# Fitting a minibinder to a MoaD/ThiS family protein

How can a small helical protein cover a surface that is partly oily and partly charged? Oily side chains favor burial, while charged ones need either water or a polar partner. This site, on a MoaD/ThiS family protein from a Clostridia bacterium, has both. All structures and binding outcomes here are computed, and none is an experimental measurement.

Target: MACFYYSLKTYSAEGSFNIEGKLVLPVQDITLEDFLKEISKKLGEDLNLVSADHGDHLILVNKMRVDWEREKKMLLFDGDQLVWIAPPFGG

Starting binder: SRELDEAFKIIREAGAEDLATKVAAHFIIFQGNQGQIKDAGPERRRRLMRANKRVARNIRRLKKELRKEVKSFPDKAELLQKIDVLEDKLDSQ

A model of the two together, with the target as the first chain:
Amino acid sequence: MACFYYSLKTYSAEGSFNIEGKLVLPVQDITLEDFLKEISKKLGEDLNLVSADHGDHLILVNKMRVDWEREKKMLLFDGDQLVWIAPPFGG
Amino acid sequence: SRELDEAFKIIREAGAEDLATKVAAHFIIFQGNQGQIKDAGPERRRRLMRANKRVARNIRRLKKELRKEVKSFPDKAELLQKIDVLEDKLDSQ
Repeated sequence: MACFYYSLKTYSAEGSFNIEGKLVLPVQDITLEDFLKEISKKLGEDLNLVSADHGDHLILVNKMRVDWEREKKMLLFDGDQLVWIAPPFGG
Repeated sequence: SRELDEAFKIIREAGAEDLATKVAAHFIIFQGNQGQIKDAGPERRRRLMRANKRVARNIRRLKKELRKEVKSFPDKAELLQKIDVLEDKLDSQ
């Protein structure tokens, strides 16, 4: 069992908003792509589909920006944190 | 969004965490799609607009479930008002 952390954030002219969560999964590691699928199951929306055009979205793993299209097969391990940041709303 | 943050915090702390988290996540996804539509070409814009129609429909369904759950809470009147804030913010997007 490994514990993975996630945060989804958005920003607007009115301020920021976020949610946080964790998934305990029966694995030692998981790819970024598969972790997004697991989060999607929990939230009821397909984050991989949304991230397909994520040039406007930011994805951070352990506070480091990743290029999802190039790095979607990268591995996350127990205790790792993903931050998914939606593009800012225009003012 | 300060108003949204407070609404979700109150609803989660009252005990409706799973449904509130789902609604909040869908709202974040909706806002992100809206942010992309502005600069998208015609085909991507159409896909994003279709996606946001689905996301908004999901938010309405999840808010109905959330309303059912909070009816048994002592502070249901305040919680129902906070759920209405979520719908109002979605419509103003």

At the start, the binder's first two helices lie against target F17, L43 and nearby residues, while its third offers arginines to target E45, D53 and D56. Each trial changes the reference, the best binder so far. Changes carry forward only when a variant becomes the new reference.

## Trial 1

Is I to K at position 29, with N to S at 58, worth pursuing? Yes, it is predicted to bind better and becomes the reference. In helix 2, I29 lay against target E45, L47 and V50; lysine touches L47 and W84 and hydrogen-bonds to the N48 backbone. In helix 3, position 58 switches its hydrogen bond from target E45 to D46. Either change could be responsible.

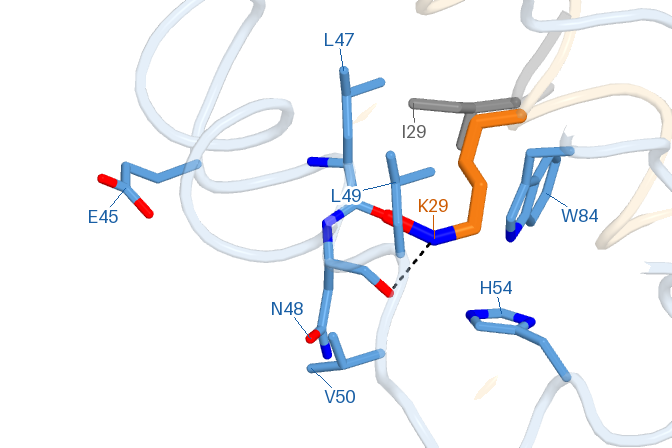
I to K at position 29 near target E45, L47, N48 and W84, with the old side chain gray, the new one orange and target residues blue. Only one of the repeated predictions is pictured each time, with dashes for its possible hydrogen bonds; the text counts only contacts that most of the models share.

## Trial 2

How does K to L at position 22, with Q to Y at 34 and L to T at 48, bind? Far more weakly than the reference, by prediction. Binder K22 rested on target L43 and Q34 on F89, while L48 only grazed D53. The variant cannot be placed reliably, so its contacts offer no explanation.

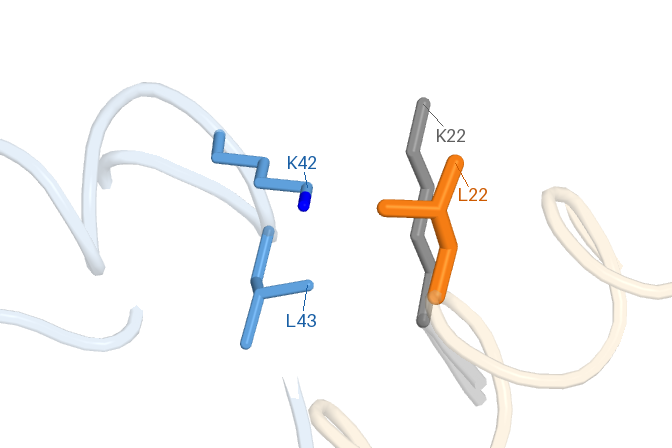
K to L at position 22, overlaid on the earlier pose, near target K42 and L43.

## Trial 3

Would K to D at position 22, with Q to I at 93, hurt binding? Yes, it is predicted to hurt badly. The original residues touched target L43 and F89, respectively, and the variant's placement is uncertain. Aspartate lacks lysine's long hydrocarbon stem, which may matter beside a leucine.

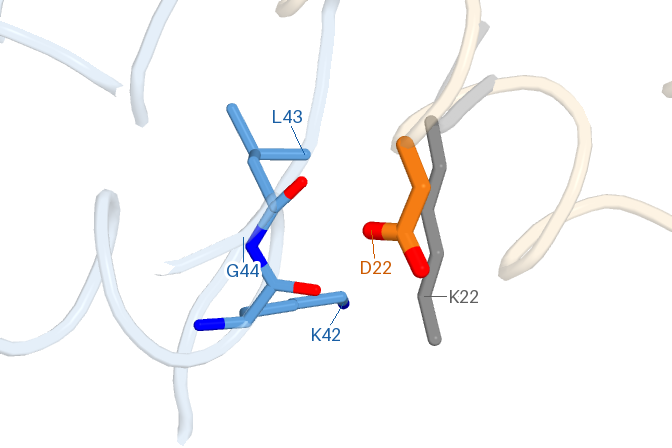
K to D at position 22 near target K42, L43 and G44.

## Trial 4

How does Q to M at position 34, with Q to K at 36 and R to E at 54, fare? It fares worse in the prediction. M34 stays on target F89. K36 keeps target P87 but trades D56 for a hydrogen bond to the D53 backbone. Position 54 only brushes target D46 either way, though an acid there may be unwelcome.

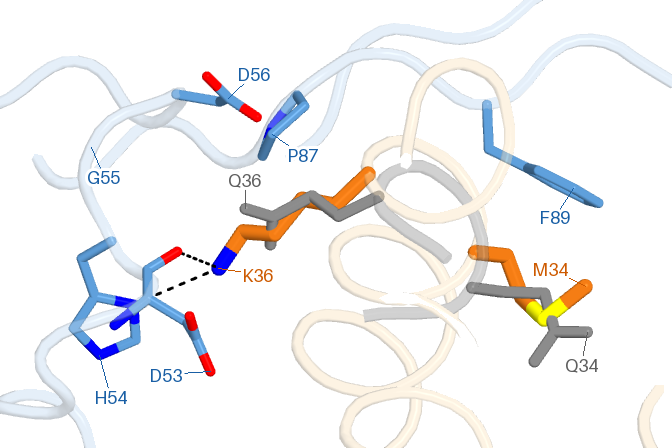
Q to K at position 36 and Q to M at 34 near target D53, D56, P87 and F89.

## Trial 5

Is K to I at position 29, with Q to L at 31 and K to L at 63, worth pursuing? Yes, predicted binding is far better, making this the reference. The restored isoleucine loses lysine's backbone hydrogen bond but nestles among target L47, L49, H54 and W84, a largely oily patch that plausibly suits it. L31 skims target F17, position 63 has no lasting contact, and binder N33 now reaches target H54 and G55. No single change can claim the gain.

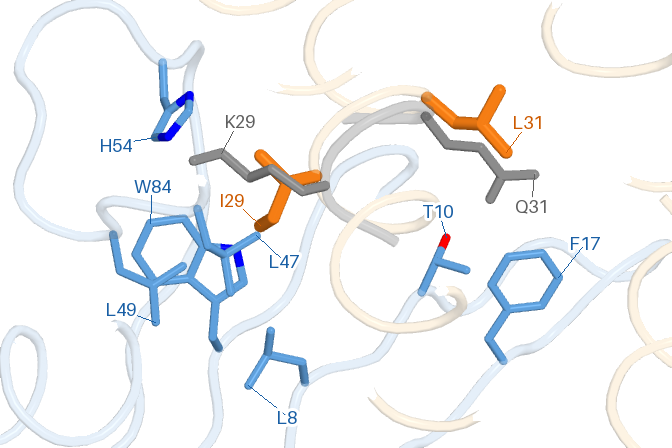
K to I at position 29 and Q to L at 31 near target F17, L47, L49, H54 and W84.

## Trial 6

How does K to Y at position 22, with V to P at 55, bind? It is expected to bind far more weakly. Tyrosine still covers target L43, but binder R50 and R54 lose their salt bridges to target D53. Proline lacks the backbone NH a helix needs, so it may distort helix 3, which carries those arginines.

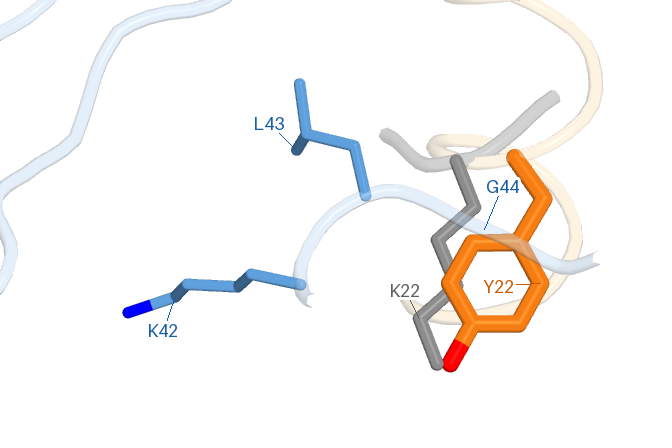
K to Y at position 22 near target K42, L43 and G44.

## Trial 7

Would A to V at position 25, with R to W at 47, hurt? Yes, the predicted loss is large. Valine keeps target I19 and L43 and adds L47, while binder I29 loses target L47 and L49, suggesting crowding. Tryptophan still touches target D53 and adds a hydrogen bond, but removes a positive charge beside that acid.

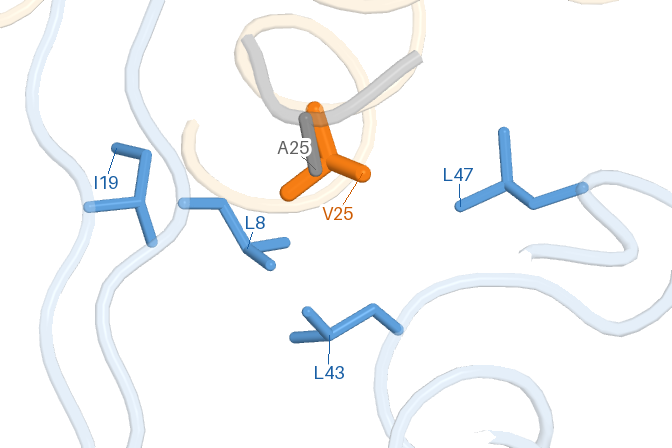
A to V at position 25 near target L8, I19, L43 and L47.

## Trial 8

How does H to I at position 26, with Q to N at 36, fare? Far worse, by prediction, with no dependable placement. Binder H26 rested on target L47. Q36 lay along target G55, D56 and P87 and hydrogen-bonded to the D56 backbone, which the shorter asparagine might fail to reach.

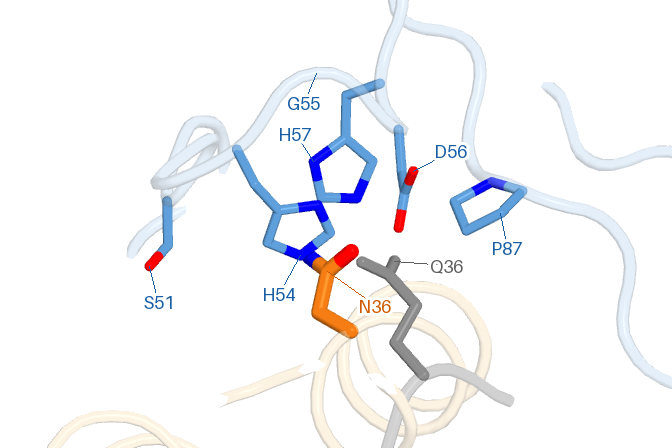
Q to N at position 36 near target G55, D56 and P87.

## Trial 9

Is S to D at position 1, with S to E at 58, worth pursuing? No, it is predicted to bind far worse. The binder's first residue remains peripheral, near target E14. Position 58 loses its hydrogen bond and packing with target D46, plausibly because the two acids repel. Binder T21 and A25 also leave target I19.

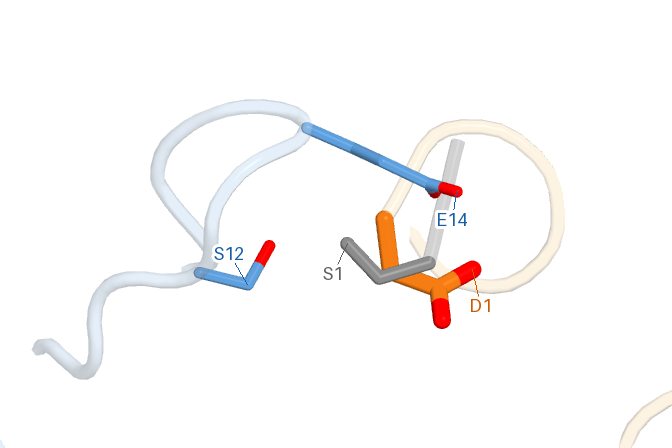
S to D at position 1 near target S12 and E14, with the old binder overlaid on the new pose.

## Trial 10

How does K to D at position 22, with R to G at 54, bind? Far more weakly in the model, which finds no trustworthy pose. The changes remove the lysine on target L43 and an arginine paired with target D53. Glycine may also loosen helix 3.

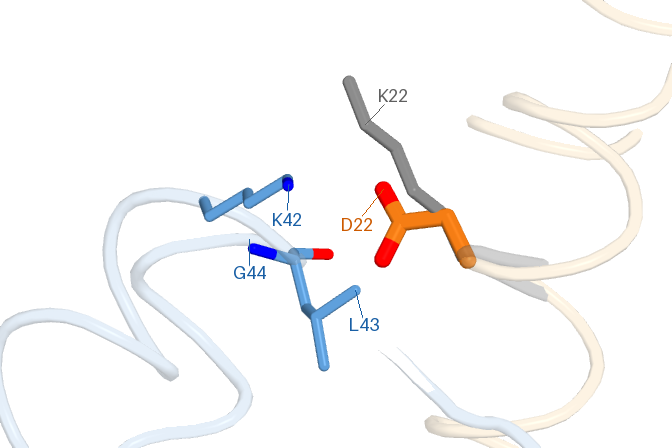
K to D at position 22, overlaid on the earlier pose, near target K42, L43 and G44.

## Trial 11

Would D to H at position 5, with F to N at 27 and L to R at 31, hurt? Yes, it is predicted to hurt. In helix 1, histidine keeps target F17 and trades G15 for a hydrogen bond to the S16 backbone. F27 and L31 touched target F17 only lightly, but polar replacements may weaken its oily surroundings. Binder R50 also loses its salt bridge to target D53.

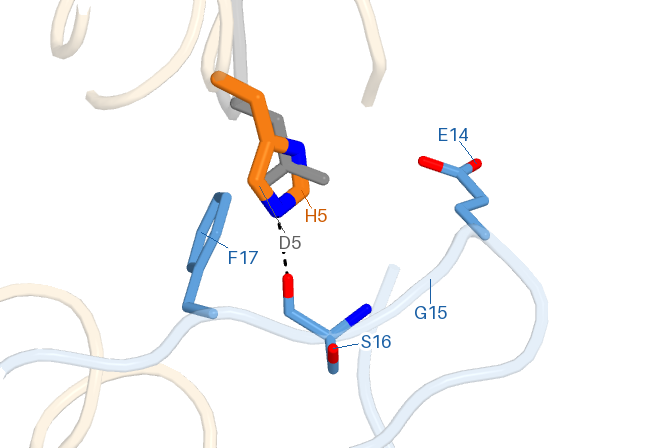
D to H at position 5 near target G15, S16 and F17.

## Trial 12

How does R to Q at position 2, with R to A at 61, fare? Far worse, in the computed comparison. Binder R2 merely grazed target E14, whereas R61 formed a salt bridge with target D46. Neither replacement holds a contact, and the binder shifts, losing contacts with target I19 and L47. The bridge may have anchored it.

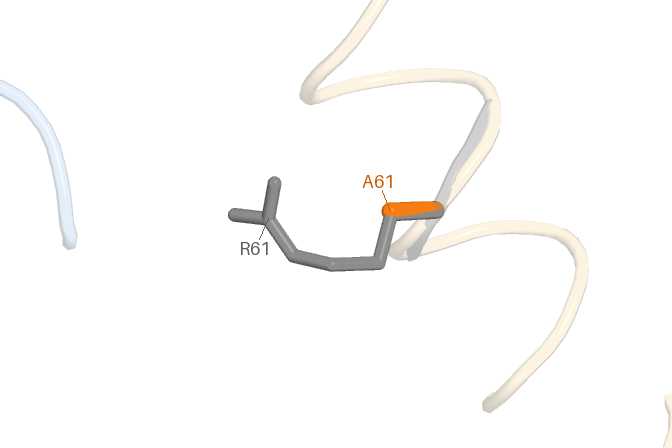
R to A at position 61, with the old binder overlaid on the new pose and no target residue close enough to draw.

## Trial 13

Is H to K at position 26, with S to N at 58, worth pursuing? No, predicted binding is far worse. Lysine leaves target L47 for a salt bridge with E45 and a hydrogen bond to the G44 backbone. Asparagine loses serine's hold on target D46, and the binder shifts. The new polar contacts apparently do not compensate.

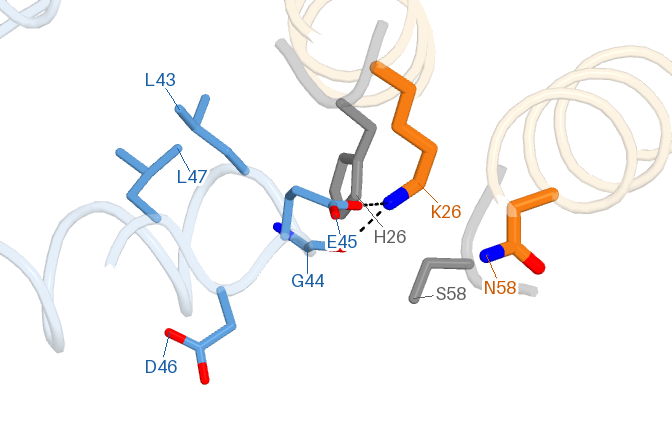
H to K at position 26 and S to N at 58 near target G44, E45, D46 and L47.

## Trial 14

How does D to H at position 5, with K to N at 53, bind? It is predicted to bind more tightly and becomes the reference. Aspartate lay against target G15 and F17, whereas histidine just brushes S16 and F17. Binder position 53 has no lasting contact either way, so the contacts leave the gain unexplained. The result does suggest that trial 11's loss came from its other changes.

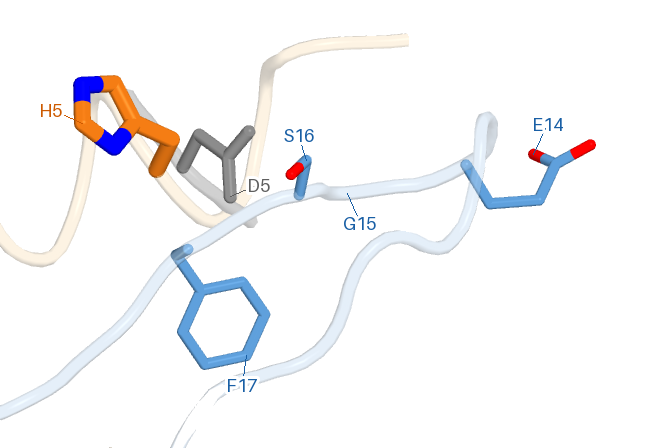
D to H at position 5 near target E14, G15, S16 and F17.

## Trial 15

Would K to I at position 22, with S to R at 58, hurt? Yes, severely, according to the prediction. Isoleucine still meets target L43, and arginine replaces serine's hydrogen bond to target D46 with a salt bridge. Both look reasonable, and although binder A25 loses target I19, the contacts hardly explain so large a drop.

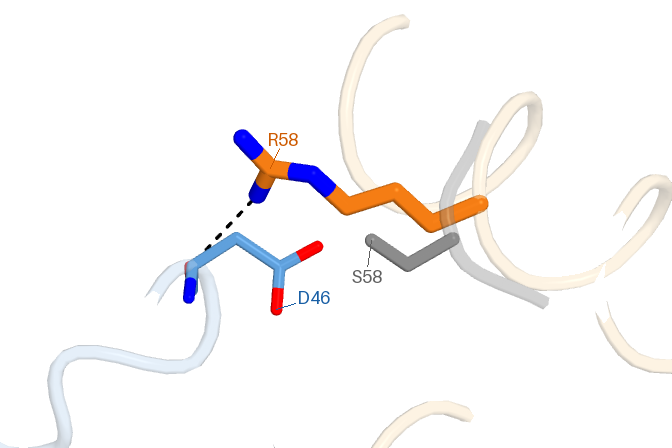
S to R at position 58 beside target D46.

## Trial 16

How does A to L at position 24, with H to W at 26, fare? It is predicted to fare far worse. Leucine presses on target F17 and I19, which alanine only skimmed, and tryptophan extends from target L47 to G44 and D46. Meanwhile binder A25, F27 and I28 lose target I19, F17 and K9, respectively. The added bulk may keep helix 2 from seating properly.

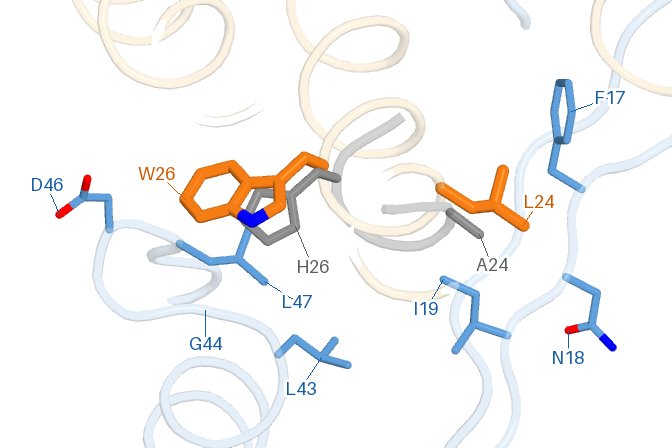
H to W at position 26 and A to L at 24 near target F17, I19, G44, D46 and L47.

## Trial 17

Is R to Y at position 12, with R to W at 54, worth pursuing? No, it is expected to bind far worse. Position 12 loses a faint contact with target N18 and I19. Tryptophan cannot replace arginine's salt bridge to target D53, and the binder shifts. Binder R44 picks up D53, apparently without making up the loss.

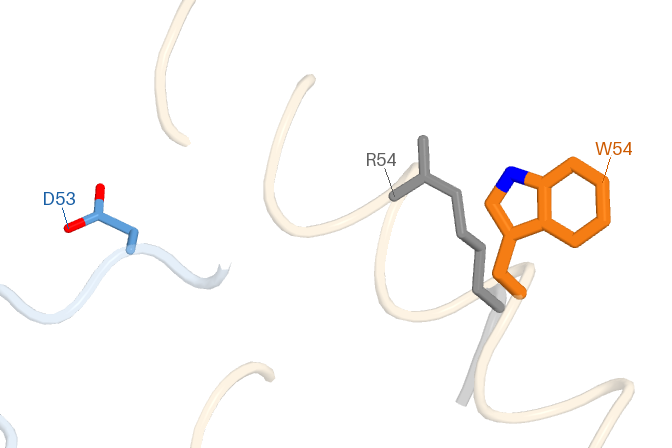
R to W at position 54 near target D53.

## Trial 18

How does L to A at position 4, with R to L at 44 and L to F at 48, bind? More weakly, by prediction. Alanine scarcely reaches target F17, which leucine covered, and position 44 loses its salt bridge to target D56. Phenylalanine lies more fully against target D53, H54 and G55, but seemingly cannot offset those losses.

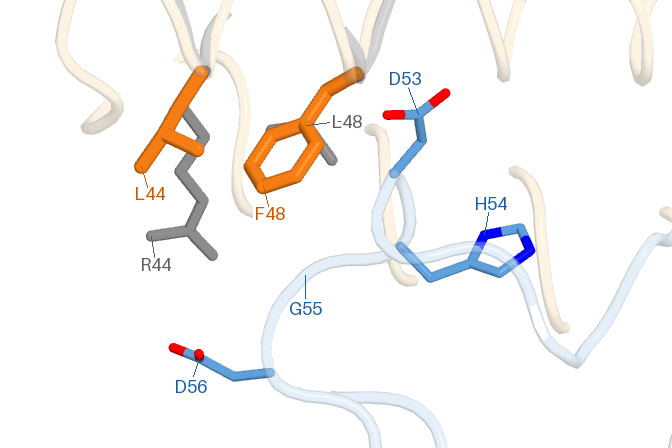
L to F at position 48 and R to L at 44 near target D53, H54, G55 and D56.

## Trial 19

Would R to V at position 44, with L to Y at 48, hurt? Yes, a large loss is predicted. The salt bridge to target D56 disappears again. Tyrosine hydrogen-bonds to the target D53 backbone, but binder N33 and Q36 lose their bonds to the target G55 and D56 backbone. The ring may disturb the fit along this loop.

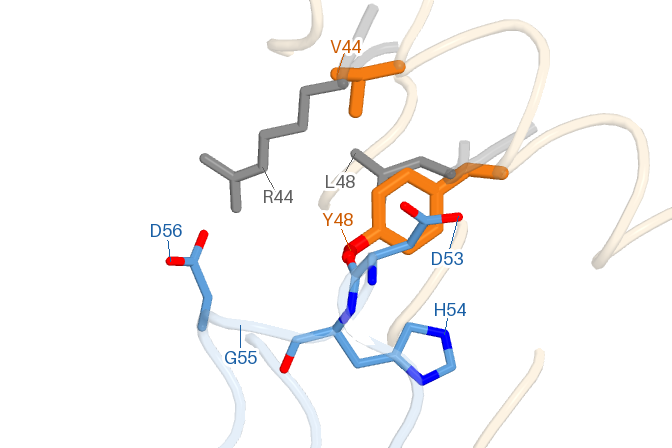
L to Y at position 48 and R to V at 44 near target D53, H54, G55 and D56.

## What the target wants

The best design comes from trial 14. It has a confidently modelled interface and is predicted to bind far better than the start. It carries D to H at position 5, Q to L at 31, K to N at 53, N to S at 58 and K to L at 63, with isoleucine restored at 29.

Final binder: SRELHEAFKIIREAGAEDLATKVAAHFIIFLGNQGQIKDAGPERRRRLMRANNRVARSIRRLLKELRKEVKSFPDKAELLQKIDVLEDKLDSQ

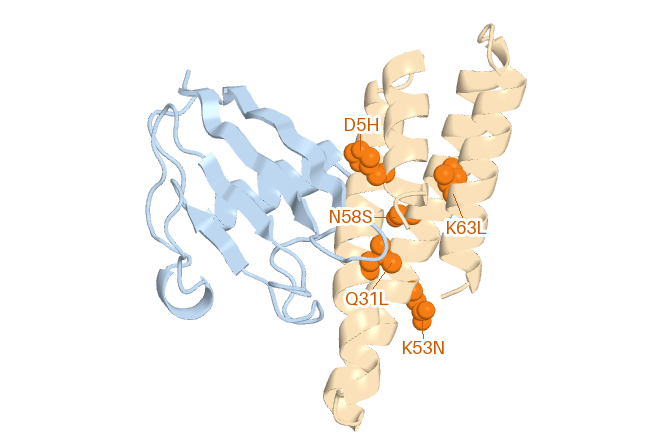
The final complex, with the target pale blue, the binder pale orange and side chains that differ from the start as orange spheres.

Because every trial combines changes, preferences at single positions remain inferences. The predictions favor a close-fitting, oily center. Binder L4, F8, F27, I28 and L31 surround target F17, while I29 sits among target L8, L47, L49, H54 and W84. Small alanines at binder positions 24 and 25 seem to leave room for that fit. Binder K22 on target L43 and H26 on target L47 are best kept, since every variant replacing either is predicted to be far worse.

Around this center, the predictions favor polar partners. Binder N33 and Q36 hydrogen-bond to the target loop from H54 to D56. On helix 3, R44 pairs with target D56, R50 and R54 with D53, and R61 with D46, which the small S58 also hydrogen-bonds.

The predictions argue against removing those arginines, placing acids opposite target acids, putting proline in helix 3 and crowding helix 2. An extra contact is no guarantee of improvement when the neighboring residues lose theirs.